Scientist: The starting design is a 93-residue minibinder against an HTH gntR-type domain-containing protein from Rhodospirillales.

Target: MTGEVIELGQIRVERTYEALAGHLREQILKGEIPPGAVLPNERDLCDQTGLSRGSVREALRILEAEGLVTTRAGRSGGRVARLPGAEGVERSLDFFIRGQQVPFAAVLETMEALEPALAALAAQHRTPQDIAALEEISREMADPTIDSARYLALNAAWHLAVARASHNALLVAVMQALGPRLHDPHVEDFVSLDMRQIVLGAHARVQRAIVEGDAEAARRRMARHLRAYCETVEQVGPETVVLT

Starting binder: MKEKIIKLINKLVNDKSLSEEERDELVKEVIKLLIELVKEKISKAKSSGGNKKTIIQYAQDLFILKEMAEEEDLGEDAKIAILVRILIELLKS

Here is the predicted structure of the unmutated complex.
């Protein structure tokens, strides 16, 4: 009989604001509170829920940390519902890779598994806008006067643009999270013009298959390009990074 | 091995009587030989404590050679120019 007396107020307070946060979270995720909607202010939420100001404030803080609410500054500000983009996936993967010390070889293996499929999906689902994005990036990459840092950024952008042409938001989020882990900053000093020419040719072959809607050619050409990079890394060791 | 590569490249550059098939086969052979030479240079540089910049340069050459082995769209003259540049750099060491 004595066990029921130990219910702690602190525990109940946490459950109260967690219940409000959970309720609002589900409404936002289900679209009952649409993106861009202005939430009731803290006082109105207290009046509507019967909860303390502290509980309401804590629930909103949790939702803001989860990316489901943002605070708009200024006189007409307030709390606005939103749906998180890929940034949370990126952060979680970054923490996992760094915290678990995921080896570089595992990141490369993941890209080799995913990017050929992404190229095939891009060939199936591309829009004229996707093709224009790929062509613009390729045009900028072909400029021999850009420095290595710009070249590497454009190379990463090209791979992400292929992924975006797949129109698979989950795969895009994964690719966006992995991209920054595929280069050694020291490579910026050493990307030769011959290297750029060869990579541009490999990209052009993949891009032609995407433009033509040839999913199997797109898959094959991307796989071959990545295989060449992976074989080079295997020969020279993980300290040597050459972006595709 | 280096002398064989030099001979084959000289033939590619100077022998205008070669058929396209003969030229393609020579380009493939030169690529294979250069891959092995670059791999040897990487191994020696790693075991002798060679600097990272040199190893990265060889790694780029290795990647270039592997991509060219499968390349069908790059013009033959552009391929030969790249092969010549790689050979010259490997001969300097």
């Amino acid at each position: 009989m004595t066990g029921e007396v130990i219910e702690l107020g602190q525990i109940r307070v946490e459950r109260t604001y967690e219940a409000l946060a959970g309720h609002l979270r589900e409404q936002i995720l289900k679209g009952e509170i649409p993106p861009g909607a202005v939430l009731p202010n803290e006082r109105d939420l207290c009046d509507q829920t019967g909860l303390s100001r502290g509980s309401v404030r804590e629930a909103l803080r949790i939702l803001e940390a989860e990316g489901l609410v943002t605070t708009r500054a200024g006189r007409s500000g307030g709390r606005v519902a939103r749906l998180p983009g890929a940034e949370g996936v990126e952060r979680s993967l970054d923490f996992f890779i760094r915290g678990q010390q995921v080896p570089f070889a595992a990141v490369l293996e993941t890209m080799e598994a995913l990017e050929p499929a992404l190229a095939a999906l891009a060939a199936q689902h591309r829009t004229p806008q996707d093709i224009a994005a790929l062509e613009e990036i390729s045009r900028e990459m072909a400029d021999p006067t850009i420095d290595s840092a710009r070249y590497l950024a454009l190379n990463a952008a090209w791979h992400l643009a292929v992924a975006r042409a797949s129109h698979n938001a989950l795969l895009v989020a994964v690719m966006q999270a992995l991209g920054p882990r595929l280069h050694d900053p020291h490579v910026e000093d050493f990307v030769s013009l011959d290297m750029r020419q060869i990579v541009l040719g490999a990209h052009a072959r993949v891009q032609r298959a995407i433009v033509e809607g040839d999913a199997e050619a797109a898959r094959r050409r991307m796989a071959r390009h990545l295989r060449a990079y992976c074989e080079t890394v295997e020969q020279v060791g993980p300290e040597t990074v050459v972006l595709t | 091995m280096k002398e064989k590569i030099i001979k084959l490249i000289n033939k590619l550059v100077n022998d205008k009587s070669l058929s396209e098939e003969e030229r393609d086969e020579l380009v493939k052979e030169v690529i294979k030989l250069l891959i092995e030479l670059v791999k040897e240079k990487i191994s020696k540089a790693k075991s002798s404590g060679g600097n990272k910049k040199t190893i990265i340069q060889y790694a780029q050459d290795l990647f270039i050679l592997k991509e060219m082995a499968e390349e069908e769209d790059l013009g033959e003259d552009a391929k030969i120019a790249i092969l010549v540049r790689i050979l010259i750099e490997l001969l300097k060491s």

How does it sit?

Colleague: Mainly along binder helix 3. Residues numbered above 93 belong to the target. F63 nestles among M195, V199, A228, Y229 and T232, Q60 hydrogen-bonds to F190 and S192, and an acidic stretch from E67 to D73 faces R205, R208 and R224. All structures and outcomes here are computed, not measured.

Scientist: Is predicted binding worse or better with I56W/I82S?

Colleague: Neither, so the start remains the running best. In helix 3, tryptophan trades isoleucine's contact with F190 for a hydrogen bond to its backbone and a contact with V187. In helix 4, the small serine loses I198 and only grazes D194. Gain and loss may cancel.

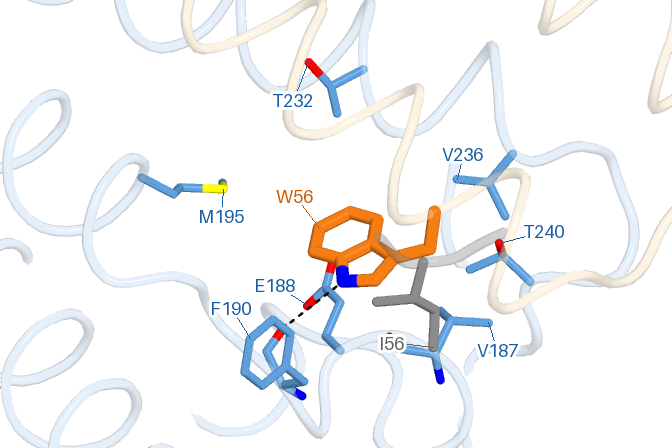
Binder edit I56W near target V187 and F190, with the old side chain gray, the new one orange and target residues blue. Here and below, any dashes link polar atoms that lie close in one sampled model; the text counts only contacts that most of the models share.

Scientist: Claim: the E67G variant is a better predicted binder than the running best. Agree or disagree?

Colleague: Disagree; it's about equal and isn't kept. Glycine gives up salt bridges to R205 and R224 and a hydrogen bond to H225. The contacts don't explain why that costs so little.

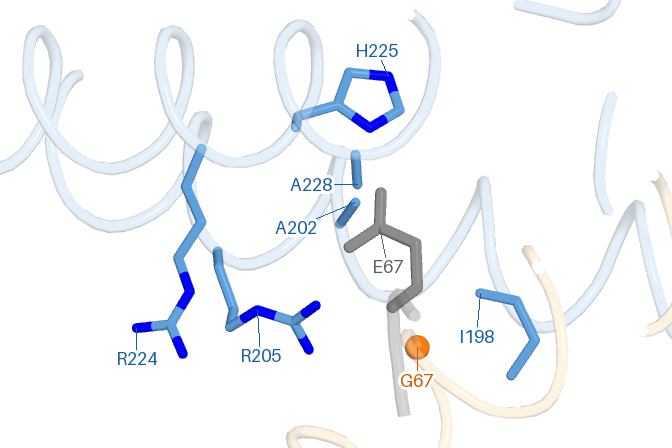
E67G near target I198, R205, R224 and H225.

Scientist: Would I64Y/R85K hurt the binder's modelled grip?

Colleague: Yes, it would weaken it greatly. I64 lies against D194, M195 and I198, whereas tyrosine keeps only M195. In helix 4, lysine retains R85's salt bridge to D194 but not its packing. Q60 also loses its bond to the S192 backbone. The ring may fit poorly, though either edit could be responsible.

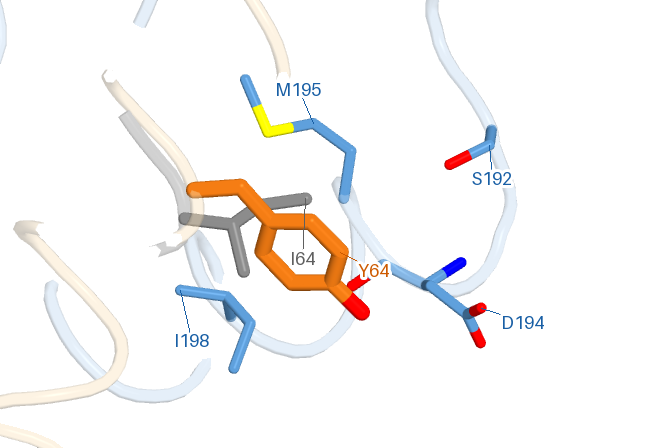
I64Y near target D194, M195 and I198.

Scientist: Is A59P/M68R likely to hurt the interaction?

Colleague: Yes, the prediction is far worse. Originally A59 touches V236 and M68 touches I198, but the variant can't be placed reliably, so its contacts are unknown. Proline could disrupt helix 3, and arginine puts charge beside a hydrophobic residue.

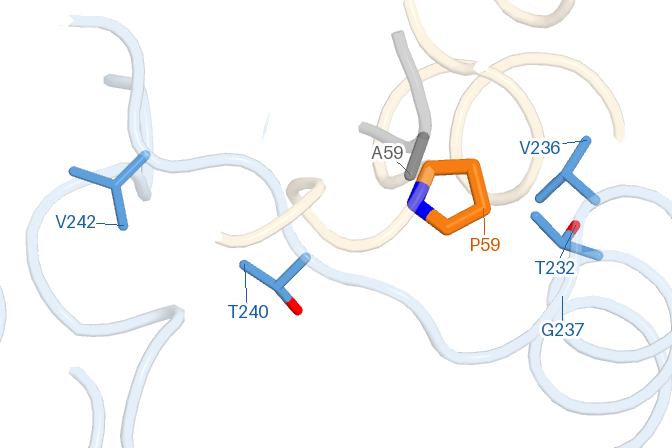
A59P near target T232, V236 and T240.

Scientist: Does D73N make computed binding worse or better?

Colleague: Neither, and it isn't kept. The neutral asparagine loses this loop's salt bridge to R208 and finds no stable partner. That bridge seems dispensable, perhaps because water competes for exposed charges.

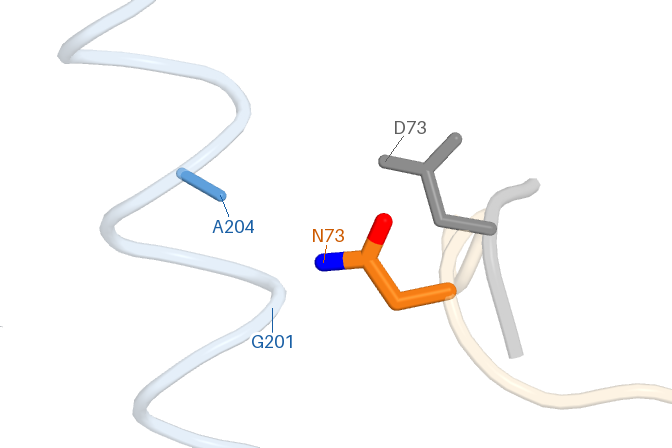
D73N near target G201 and A204, with the old binder laid onto the new pose.

Scientist: Claim: L62V/A78I beats the running best in predicted binding. Agree?

Colleague: Disagree; it's about equal. L62 rests against T232 and Q235, while the shorter valine just brushes Q235. Position 78 in helix 4 hardly reaches Q197 with either side chain. The start still stands.

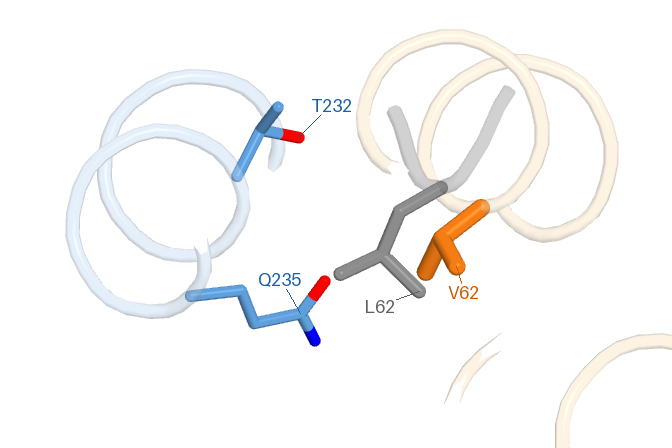
L62V near target T232 and Q235.

Scientist: Would E71Y loosen the predicted grip?

Colleague: No, it should hold steady, so the edit isn't kept. The loop glutamate's salt bridge to R205 gives way to a ring lying against R205 and R224. Aromatic rings pair well with arginine, which may make this an even trade.

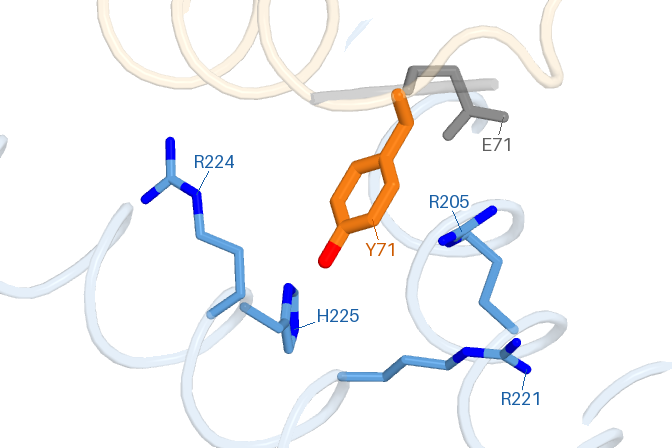
E71Y near target R205 and R224.

Scientist: Could you tell me whether K52R/K53R is likely to hurt?

Colleague: It should actually help, and it becomes the running best. In helix 3, position 52 leaves D184 and H186 to hydrogen-bond with the E239 backbone. Position 53 keeps F190 and adds a salt bridge to E188. Arginine's reach and broader hydrogen bonding may matter, but neither edit can be credited alone.

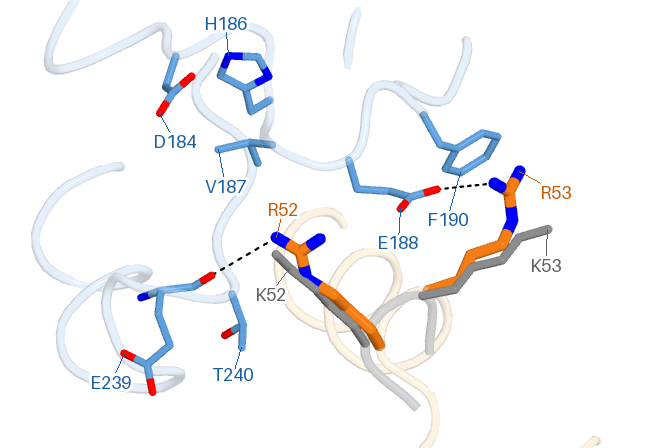
K52R/K53R near target D184, E188, F190 and E239.

Scientist: Is modelled binding worse or better with E72D?

Colleague: Unchanged, so E72 stays. This loop glutamate only skims R205 and R208, and the shorter aspartate skims R205 alone. There seems little to lose here.

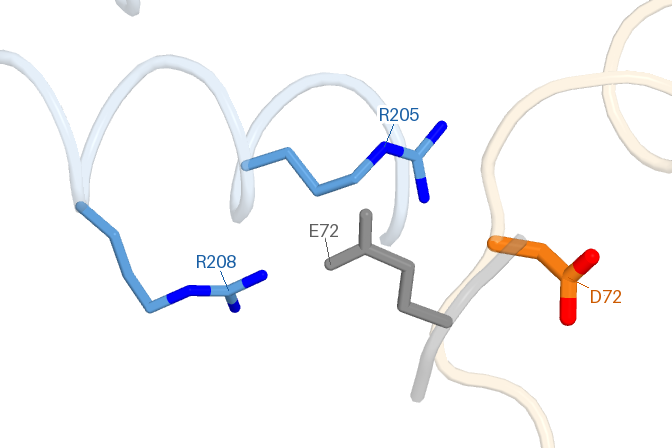
E72D near target R205 and R208.

Scientist: Claim: I55E/L62Y is predicted to bind better than the running best. Agree or disagree?

Colleague: Agree, and both edits carry forward. Tyrosine keeps leucine's contacts with T232 and Q235 and extends to E231. Glutamate largely gives up I55's contact with T240, while nearby Q57 now meets F190. The ring's wider coverage is a plausible cause, though it isn't isolated.

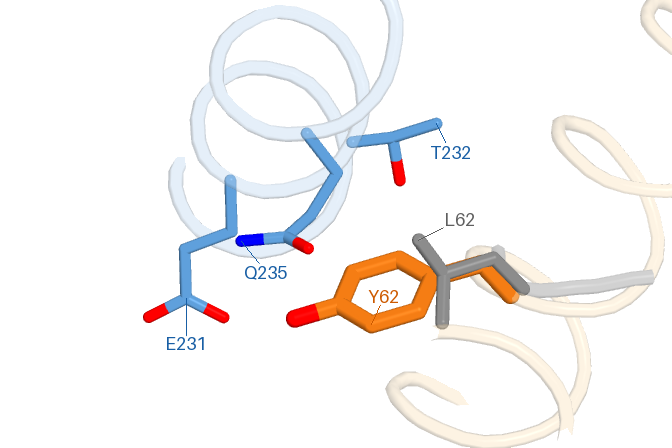
L62Y near target E231, T232 and Q235.

Scientist: Would R53Q/K66M hurt the computed grip?

Colleague: No, it should stay level, and the pair isn't kept. Glutamine mostly withdraws from F190, and I56 loses that contact too. Methionine replaces K66's salt bridge to E231 with a backbone hydrogen bond to R224. Either could be masking the other's effect.

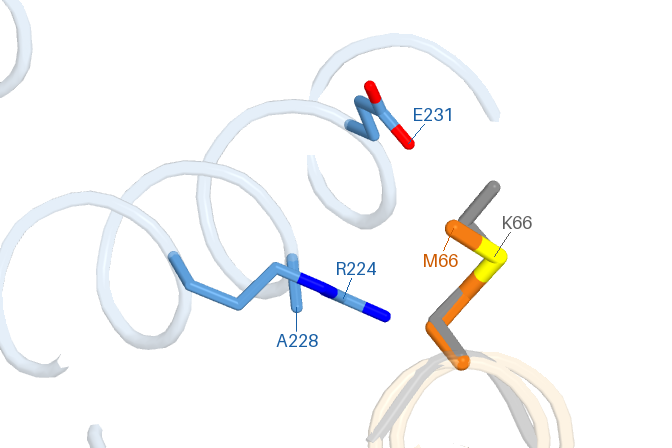
K66M near target R224, A228 and E231.

Scientist: Is Q57R likely to harm the interaction?

Colleague: No, it probably stays the same, so Q57 remains. Glutamine leans on F190 and arginine scarcely reaches it, suggesting that this contact contributes little.

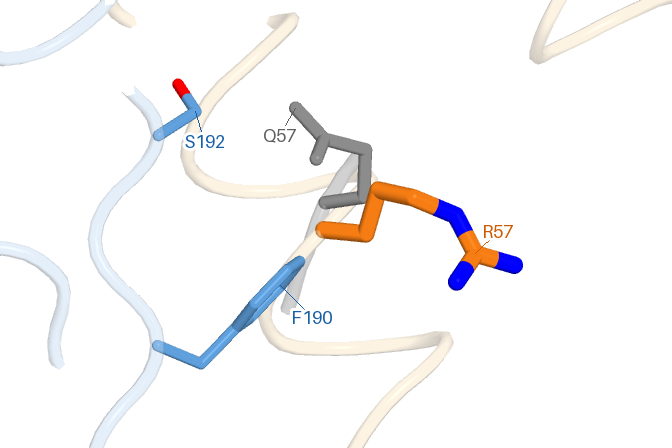
Q57R near target F190 and S192.

Scientist: With I64T, is predicted binding worse or better?

Colleague: Neither, so I64 stays. Threonine keeps I198 but loses D194 and M195, while R52 picks up D184 and H186, and Q60 settles against F190. Like isoleucine, threonine is compact and branched, which may suit this spot better than the earlier tyrosine.

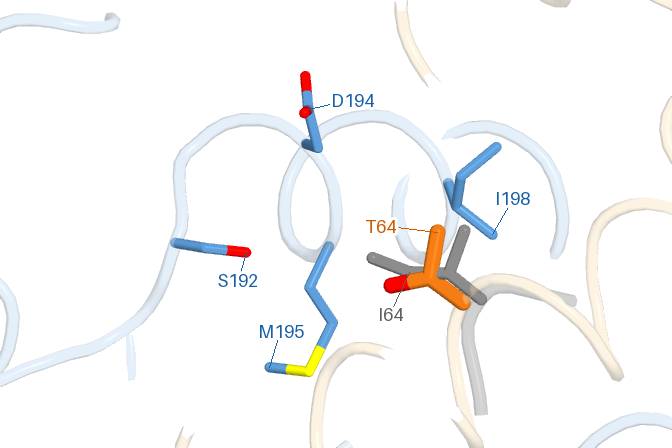
I64T near target D194, M195 and I198.

Scientist: Claim: F63L improves on the running best in predicted binding. Agree?

Colleague: Disagree; it's worse. Leucine still touches M195, A228, Y229 and T232, but loses V199 and L243. Being hydrophobic apparently isn't enough, and the larger ring probably fills the pocket more completely.

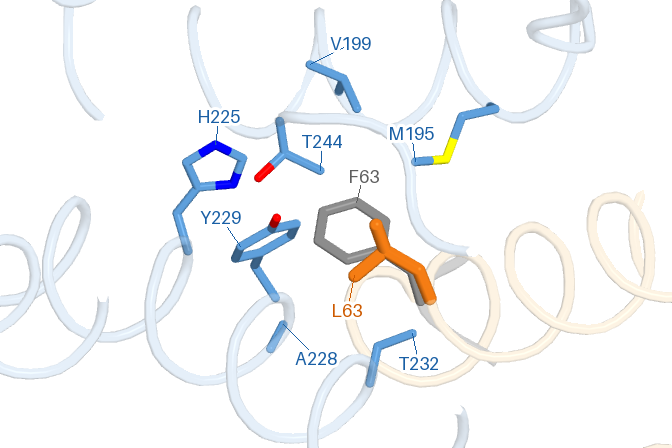
F63L near target M195, V199, A228, Y229 and T232.

Scientist: Would Y62D/E71W weaken the modelled grip?

Colleague: Yes, severely. Aspartate swaps tyrosine's broad packing for a hydrogen bond to T232 and brings negative charge near E231. Tryptophan exchanges the R205 salt bridge for packing against I198, G201 and R205. Since position 71 tolerated tyrosine, I suspect the aspartate, but the bulkier tryptophan could contribute.

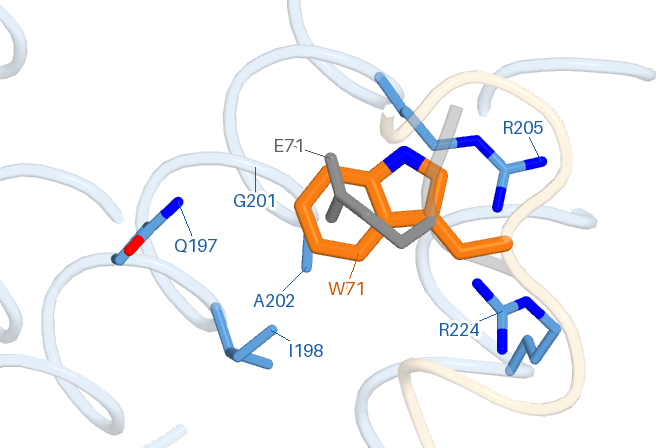
E71W near target I198, G201 and R205.

Scientist: Is K66L likely to hurt the interaction?

Colleague: No, it should help, and it becomes the running best. Lysine's salt bridge to E231 is replaced by leucine packing against A228 and E231, although Y62 loses touch with E231. A snug nonpolar contact seems worth more here than the charge pair. Methionine showed no such packing, though it came with another edit.

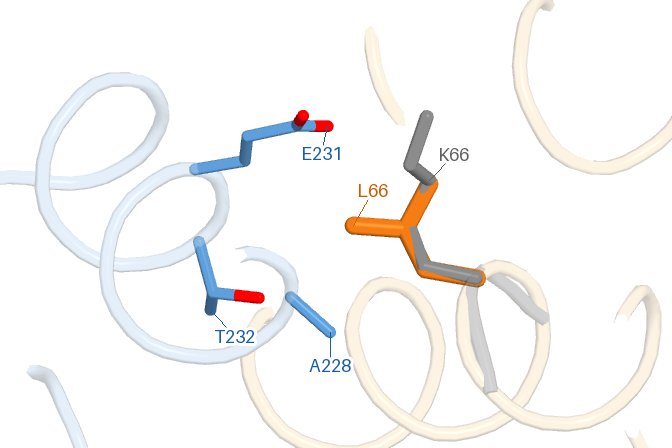
K66L near target A228, E231 and T232.

Scientist: Which design is best overall?

Colleague: The one carrying K52R/K53R/I55E/L62Y/K66L. Its interface is modelled with confidence, and it is predicted to bind far better than the start.

Final binder: MKEKIIKLINKLVNDKSLSEEERDELVKEVIKLLIELVKEKISKAKSSGGNRRTEIQYAQDYFILLEMAEEEDLGEDAKIAILVRILIELLKS

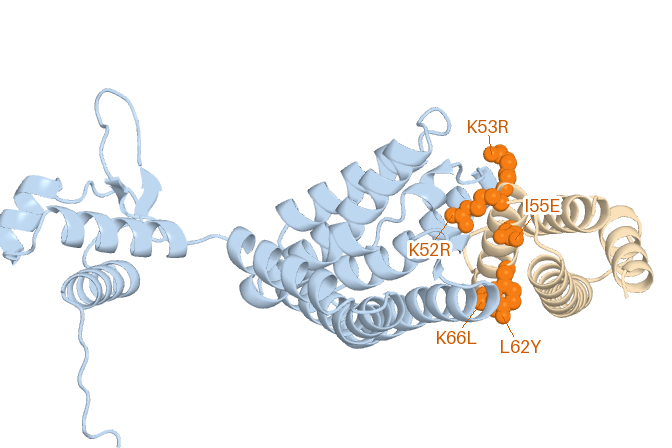
The whole final complex, with the target pale blue, the binder pale orange and side chains that differ from the start as orange spheres.

Scientist: So what does this target want from a binder?

Colleague: The predictions favor an intact helix 3 with phenylalanine at 63, filling the pocket lined by M195, V199, A228, Y229 and T232. Beside it, they favor leucine at 66 against A228 and E231, and a compact side chain at 64 over I198. Q60 supplies hydrogen bonds to F190 and S192, though it was never varied. Tyrosine at 62, over T232 and Q235, and arginines at 52 and 53, near E239 and F190, belong to favorable pairs of edits. The salt bridges from 67, 71 and 73 each look replaceable.

Avoid shrinking F63 to leucine. Be wary too of proline at 59, aspartate at 62, tyrosine at 64 and arginine at 68, remembering that each fared badly only alongside a second edit.